The target is a DUF4258 domain-containing protein, or possibly one domain of it, from a Candidatus Bathyarchaeota archaeon. The binder is an antibody Fv.

Target sequence: MKERGIGIEDLRRVFENPIFRFYDVSSRAEVTIGESILYDLKIFLVVIFRRKDDCLHIITIYPIRNVREEVERKVKSGRWIQI

Starting design: VH: DVQLQESGPSLVKPSQTLSLTCSVTGDSVSSNFWSWIRKFPGNRLEYMGYVDPDGSTFYNPSLKSRISITRDTSKNQYYLDLNSVTTEDTATYYCANYNLAYWGQGTLVTVSA VL: DIVLTQSPATLSVTPGNSVSLSCRASQSIGYLLHWYQQKSHESPRLLIKAAYILDSGIPSRFSGSGSGTDFTLSINSVETEDFGMYFCQQSANEPRTFGGGTKLEIK

A model of the two together, with the target as the first chain:
């Protein structure tokens, strides 16, 4: 965002302190989820990425409000595989 | 459904290489992460390593480059090689998918002179 | 390596009663904690993934809770088929590690 003010420090925090990690079957990419703070509100960032050489190639980033319900839905549907 | 089955020798002599095969049915070896785990006498479990869908590997540092995990996508199999074994490598060896939701039956490998 | 400490080592229970098993991590691991059951002469069976998500086909009397460093597996109204070993396993840091296990046995 563009709409959310997500910066590089938010990304670094998510990769350094993941609370969930998955493989997304549809995009064939890894998913990591971590906490972030926007305007003193705790939010959760979903980062979908691939590893290439020594780099992480970010595919998409989006915030979610109810992380536990969203994670459970994606896992039970088979979209996200626990890794 | 996904099924895994270990095969290989049940007895290996010290200093030799322990080689095991995992045969996978119900999924493609090239489309998932595949792991080896072992259980020592006394119920201690050790995660040994994995191969990812791109063919890249991770190995537990405790195995100090003695371990190799490879795969043959045409046979839908993946393999464990553990070289320079000692009696401390006596354990039940399991193959499993990465998230450890599907496990083989396990095979006891004894390292003894 | 992340150390997972399970307690108690052995838990004796009468069928019909409820129990809780503890797993503590040596550092915060978010929700990256999983629970397994292993009965004699069987392979481990995944029960709970990501601390609280019940795996498919697992009876609803099993539940998981916790995050960070303290995790609990709860079994509501233990049945005779539930006796065996229970292991926790973390996926937050490599190498992945297992707890030492809790033996659930009949009282």
């Amino acid at each position: 965002m563009k709409e959310r003010g997500i910066g590089i420090e938010d990304l670094r925090r998510v990769f350094e302190n993941p609370i969930f990690r998955f493989y997304d079957v549809s995009s064939r990419a890894e998913v990591t989820i971590g906490e972030s703070i926007l305007y003193d509100l705790k939010i959760f960032l979903v980062v979908i990425f691939r590893r290439k050489d020594d780099c992480l190639h970010i595919i998409t980033i989006y915030p979610i409000r109810n992380v536990r319900e969203e994670v459970e839905r994606k896992v039970k549907s088979g979209r996200w595989i626990q890794i | 459904d996904v099924q895994l089955q270990e095969s290989g020798p049940s007895l290996v002599k010290p200093s030799q290489t322990l080689s095991l095969t995992c045969s996978v049915t119900g999924d493609s070896v090239s489309s998932n992460f595949w792991s080896w785990i072992r259980k020592f006498p006394g119920n201690r479990l050790e995660y040994m390593g994995y191969v990812d869908p791109d063919g890249s590997t991770f190995y537990n540092p405790s195995l100090k480059s003695r371990i190799s995990i490879t795969r043959d996508t045409s046979k839908n199999q993946y393999y464990l090689d553990l070289n320079s074994v000692t009696t401390e490598d006596t354990a039940t060896y399991y193959c499993a998918n990465y998230n450890l939701a599907y496990w083989g039956q396990g095979t006891l490998v004894t390292v003894s002179a | 390596d992340i150390v997972l400490t399970q307690s108690p080592a052995t838990l004796s229970v009468t069928p019909g009663n409820s129990v809780s098993l503890s797993c503590r991590a040596s550092q915060s691991i978010g929700y990256l904690l999983h629970w397994y059951q292993q009965k004699s002469h069987e392979s481990p069976r995944l029960l709970i993934k990501a601390a609280y998500i019940l795996d498919s086909g697992i009876p609803s009397r099993f539940s998981g809770s916790g995050s960070g460093t303290d995790f609990t597996l709860s079994i509501n109204s233990v049945e005779t088929e539930d006796f065996g070993m229970y292991f926790c396993q973390q996926s937050a840091n490599e190498p992945r590690t297992f707890g030492g296990g809790t033996k659930l046995e009949i009282k």

The site comprises the target's P18, the strand from I19 to Y23, a helical face from V67 to K76, and the loop from I81 to I83. Binder residues are marked VH or VL and numbered sequentially along each chain; all others belong to the target. Every structure and outcome here is a model prediction, and experiments might disagree.

## Round 1: VL Y52→W

Problem: VL Y52, in CDR-L2, lies against F20 and R68 and hydrogen-bonds to the R68 backbone. Claim: the VL Y52→W variant and the starting design are predicted to bind about equally. True or false?

Solution: False; predicted binding is far worse. No reliable pose emerges, so contacts cannot explain why. The starting design remains the working design.

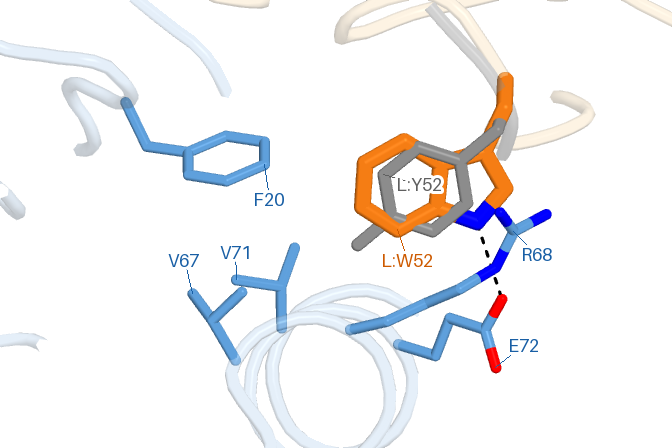
VL Y52→W near F20, R68 and E72, with the old side chain gray, the new one orange and target residues blue. Only one of the repeated predictions is pictured each time, with dashes for its possible hydrogen bonds; the description keeps to bonds found in a majority of the models.

## Round 2: VL A92→L

Problem: VL A92, in CDR-L3, hydrogen-bonds to R21 through its backbone. Does VL A92→L belong under stronger, weaker or unchanged predicted binding?

Solution: Stronger, and the mutation is kept. Leucine preserves the bond and reaches P18, probably burying nonpolar surface that alanine cannot. Elsewhere, VL I53 gains contact with K76, while VH N99 stops packing against Q82.

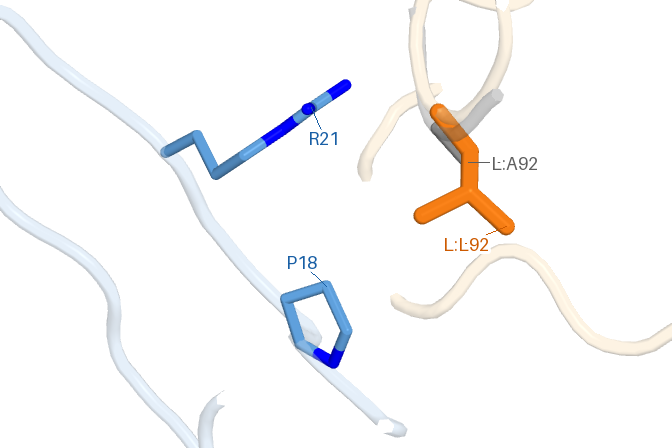
VL A92→L beside P18 and R21.

## Round 3: VL R96→K

Problem: VL R96, in CDR-L3, only grazes I83. Does VL R96→K reduce the binder's predicted hold on the target?

Solution: Yes, the modelled hold is reduced, and arginine stays. Lysine keeps the charge but makes no lasting target contact. Losing so faint a touch does little to explain the drop.

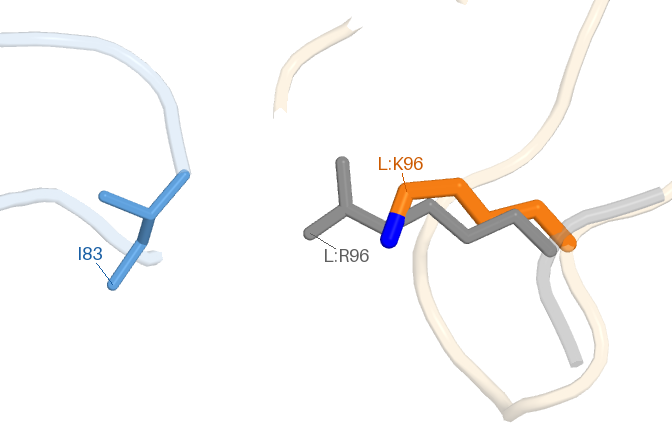
VL R96→K near I83.

## Round 4: VH Y98→I + VL R96→K

Problem: VH Y98, in CDR-H3, rests against I83, which VL R96 brushes. Say whether VH Y98→I + VL R96→K hurts or helps predicted binding.

Solution: It helps, and both mutations enter the working design. Isoleucine still meets I83, and lysine grazes it. VH F33 gains contact with Y23, while VH N99 packs against Q82 and now bonds to it through its own backbone instead of the target's.

Since lysine alone hurts, isoleucine makes the difference here, perhaps because a smaller hydrophobic side chain lets its neighbours settle closer. It is never tested without the lysine.

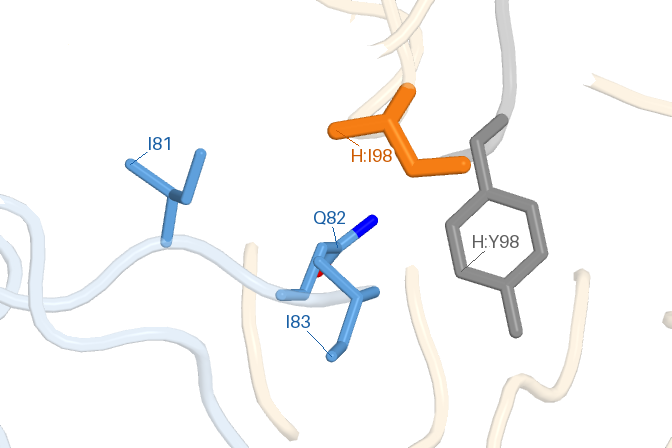
VH Y98→I beside I81, Q82 and I83.

## Round 5: VL L32→N

Problem: VL L32, in CDR-L1, sits against F20 and R21. If VL L32→N were the only difference from the working design, would predicted binding remain the same?

Solution: No, it would increase, so asparagine is adopted. It still touches F20 and adds hydrogen bonds to the backbone of I19 and R21. A compact amide probably suits this strand because it satisfies backbone groups that leucine cannot.

VL E94 also gains a salt bridge with R21, VL A50 meets F22 and VH N99 meets I81, while VL Y31 leaves R68.

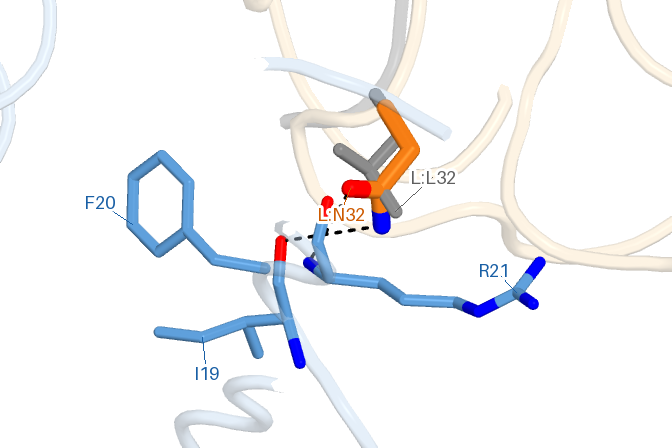
VL L32→N beside I19, F20 and R21.

## Round 6: VL E94→Q

Problem: VL E94, in CDR-L3, forms that salt bridge with R21. If the binder carried VL E94→Q, would predicted binding get stronger?

Solution: Yes, it would, and the mutation carries forward. Glutamine gives up the salt bridge and hydrogen-bonds to the I83 backbone. VL K96 trades its own bond to that backbone for one to Q82. VL S91 loses its R21 bond and packs against Q82, which VH N99 stops doing.

Unlike glutamate, glutamine can donate side-chain hydrogen bonds, and the rearranged network plausibly outweighs the lost charge pair.

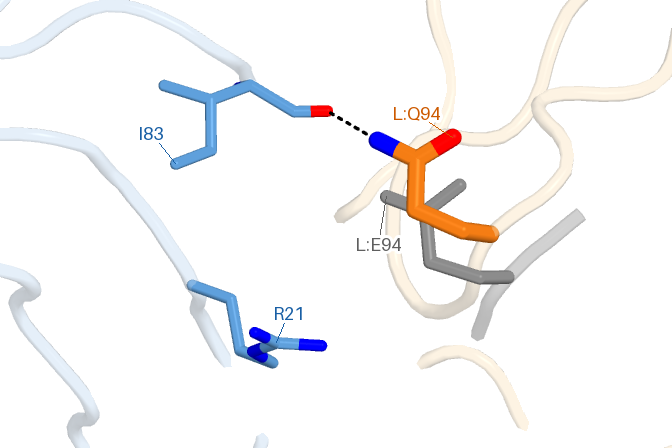
VL E94→Q with R21 and I83.

## Round 7: VL Y52→W

Problem: VL Y52 still touches F20 and R68 and bonds to the R68 backbone. Claim: on the current working design, VL Y52→W leaves predicted binding about equal. True or false?

Solution: True, and tyrosine stays. Tryptophan contacts F20, R68 and V71, exchanging the backbone bond for one to E72, while VL Y31 gains contact with I19. The contrast with round 1 suggests that the intervening mutations anchor the binder well enough to accommodate the larger ring.

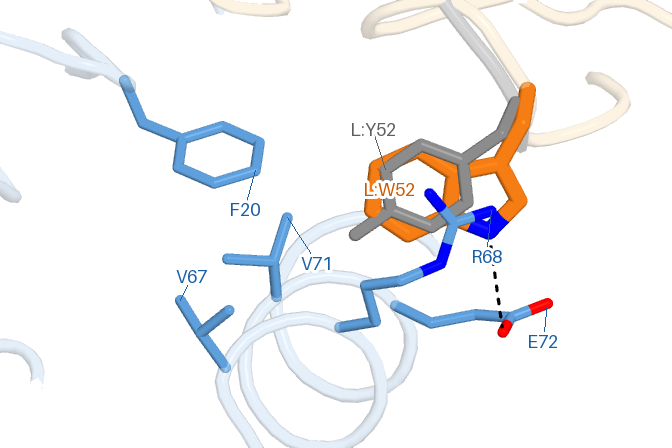
VL Y52→W among F20, V67, R68, V71 and E72.

## Round 8: VL Y52→F

Problem: VL Y52→F removes the hydroxyl from the ring lying against F20 and R68. Would you sort it as stronger, weaker or unchanged in predicted binding?

Solution: Essentially unchanged, so it is not adopted. Phenylalanine loses the bond to the R68 backbone but keeps both packing contacts. In this design, the ring appears to matter more than its hydrogen bond.

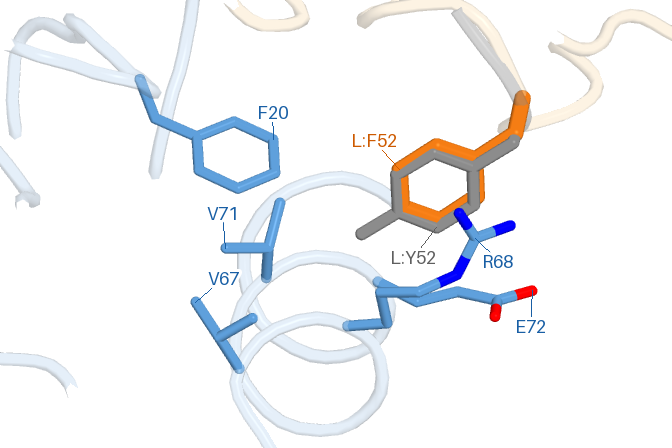
VL Y52→F among F20, V67, R68, V71 and E72.

## Round 9: VL K49→G

Problem: VL K49, a framework residue, leans on V75. Does VL K49→G loosen the predicted hold?

Solution: No, the modelled hold is about the same, and lysine remains. Glycine has no stable target contact. VL A50 leaves F22, and VH N99 gains a bond to the Q82 backbone. The lysine's contact with V75 seems dispensable.

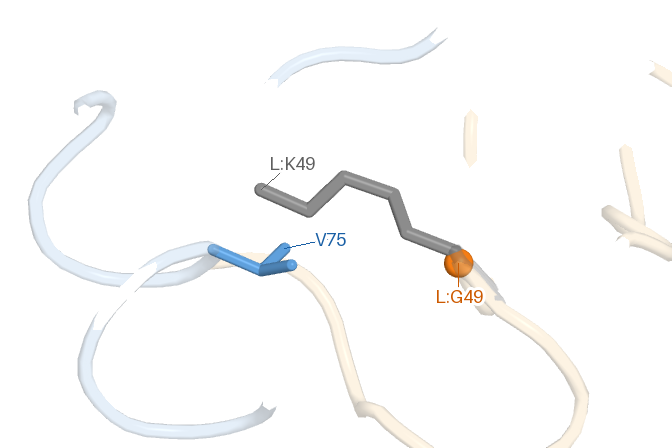
VL K49→G near V75.

## Round 10: VL I53→V

Problem: VL I53, in CDR-L2, covers V71, E72, V75 and K76 on the helix. Say whether VL I53→V hurts or helps predicted binding.

Solution: Neither, so isoleucine stays. Valine loses V71 but keeps the other contacts, and VL K49 gains a bond to the V75 backbone. A shorter branched hydrophobic side chain apparently covers enough of the helix.

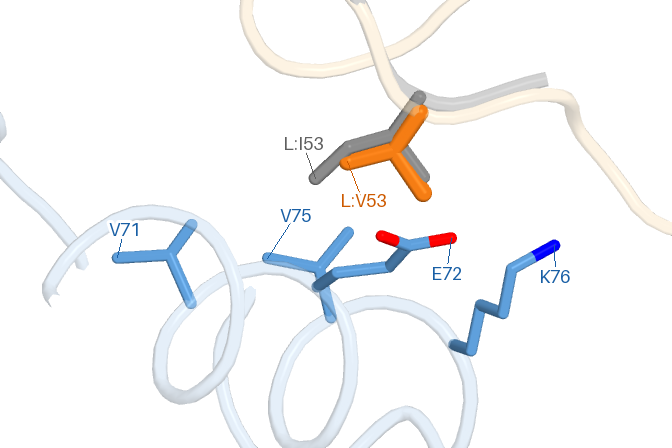
VL I53→V beside V71, E72, V75 and K76.

## Round 11: VL N32→W

Problem: VL N32 touches F20 and bonds to the backbone of I19 and R21. With VL N32→W as the only difference, would predicted binding remain the same?

Solution: No, it would fall sharply, and asparagine is retained. The variant has no trustworthy pose. Tryptophan is probably too bulky to sit so close to the strand, and it cannot reproduce the amide's bonding.

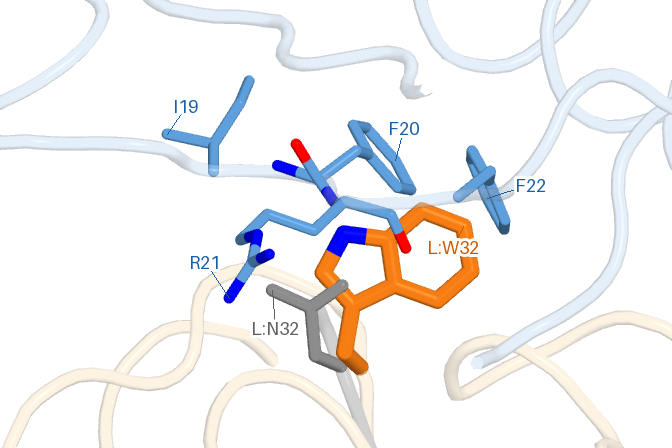
VL N32→W near I19, F20, R21 and F22, with the variant laid onto the earlier design's pose.

## Round 12: VL Y31→F

Problem: VL Y31, in CDR-L1, touches F20 and shares a backbone-to-backbone hydrogen bond with I19. Would VL Y31→F strengthen predicted binding?

Solution: No, it would stay about the same, and tyrosine is kept. Phenylalanine preserves both interactions, as expected when neither requires the hydroxyl.

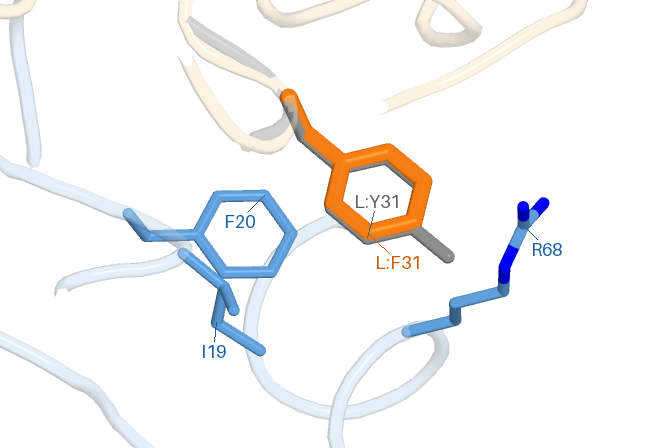
VL Y31→F near I19, F20 and R68.

## Round 13: VL Y31→M

Problem: VL Y31→M replaces the ring touching F20 with a flexible chain, at the residue whose backbone pairs with I19. Claim: predicted binding stays about equal. True or false?

Solution: True, and the working design stands. Methionine keeps the backbone bond and packs against both I19 and F20, while VL A50 also reaches F20. This position seems to need nonpolar contact and a well-placed backbone, with the ring optional.

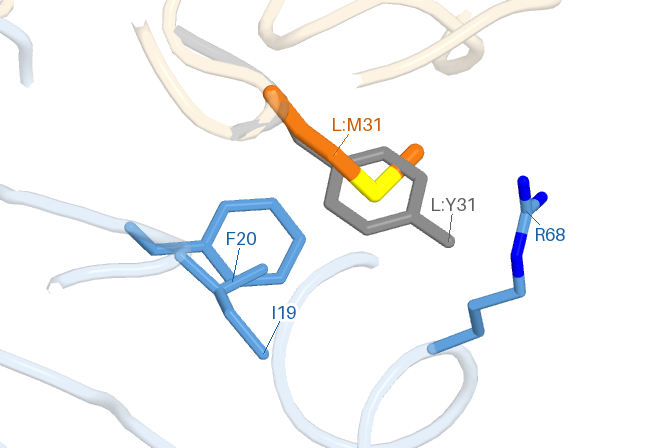
VL Y31→M near I19, F20 and R68.

## Round 14: VL K49→M

Problem: VL K49→M removes the charge from the side chain resting on V75. Is predicted binding stronger, weaker or unchanged?

Solution: About unchanged, so lysine stays. Methionine still meets V75. As with glycine, VL A50 leaves F22 and VH N99 bonds to the Q82 backbone. Neither charge nor length appears important here.

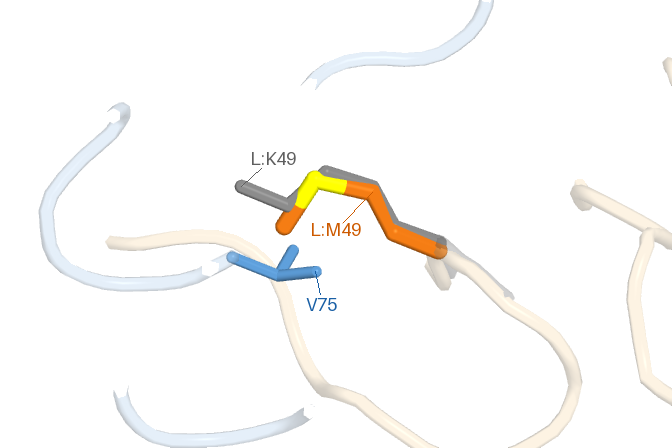
VL K49→M beside V75.

## Round 15: VL I53→K

Problem: VL I53 lies across V71, E72, V75 and K76. Does VL I53→K reduce the predicted hold?

Solution: Yes, greatly, and it is discarded. Lysine merely skims E72, and the modelled pose shifts. VH N99 loses its I81 contact and a bond to Q82, and VL Y36 loses its Q82 bond. New contacts, including a salt bridge from VH D54 to R28, do not compensate. A positive charge probably fits poorly over two valines and beside K76.

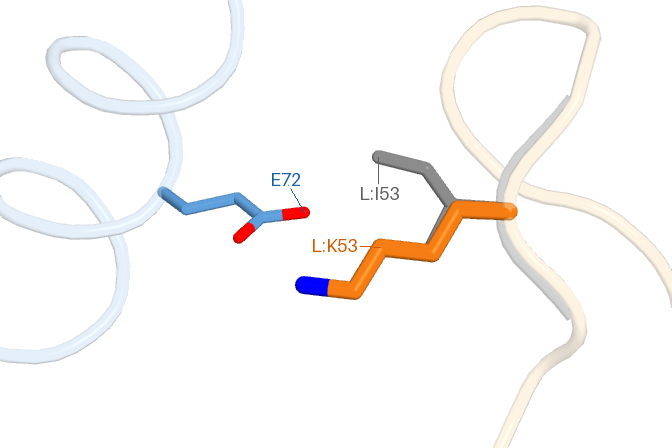
VL I53→K near E72, with the old binder laid onto the new pose.

## Round 16: VL N32→H

Problem: VL N32 bridges the I19 and R21 backbones while touching F20. Say whether VL N32→H hurts or helps predicted binding.

Solution: It hurts severely, and asparagine stays. Histidine packs against F20 and R21 and keeps the R21 backbone bond, but loses the one to I19. VL L92 also leaves P18, and VL K96 leaves I83. Polarity alone seems insufficient: like tryptophan, histidine probably has the wrong size and shape.

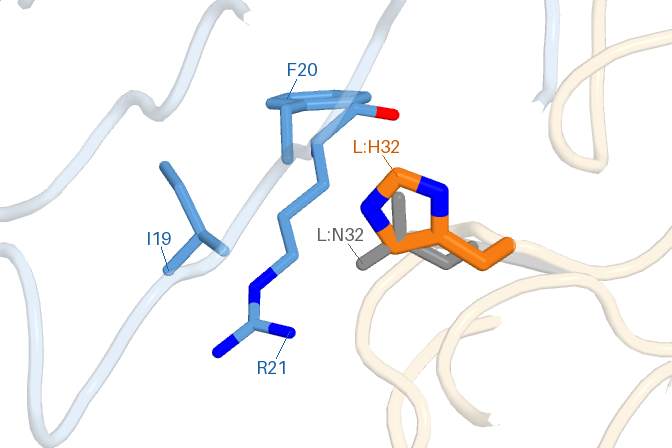
VL N32→H beside I19, F20 and R21.

## What the target wants

The best design is the one from round 6, carrying VH Y98→I + VL L32→N + VL A92→L + VL E94→Q + VL R96→K. It has a confidently modelled interface and is predicted to bind far better than the starting design.

Final design: VH: DVQLQESGPSLVKPSQTLSLTCSVTGDSVSSNFWSWIRKFPGNRLEYMGYVDPDGSTFYNPSLKSRISITRDTSKNQYYLDLNSVTTEDTATYYCANINLAYWGQGTLVTVSA VL: DIVLTQSPATLSVTPGNSVSLSCRASQSIGYNLHWYQQKSHESPRLLIKAAYILDSGIPSRFSGSGSGTDFTLSINSVETEDFGMYFCQQSLNQPKTFGGGTKLEIK

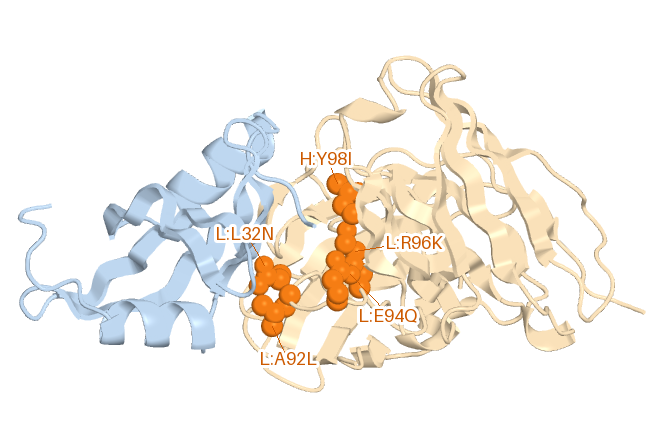
The whole final complex, with the target pale blue, the binder pale orange and side chains that differ from the start as orange spheres.

Along the strand, the predictions favor a small amide at VL 32 to bond with the I19 and R21 backbones, and leucine at VL 92 to cover P18. At the I81 to I83 loop, they favor isoleucine at VH 98, paired with lysine at VL 96, and neutral glutamine over glutamate at VL 94. On the helix, they favor a branched hydrophobic residue at VL 53, either isoleucine or valine.

Once these are in place, the predictions tolerate tyrosine, phenylalanine or tryptophan at VL 52, tyrosine, phenylalanine or methionine at VL 31, and even glycine at VL 49. They disfavor rings at VL 32, lysine at VL 53, lysine at VL 96 while VH 98 is still tyrosine, and tryptophan at VL 52 in the starting design.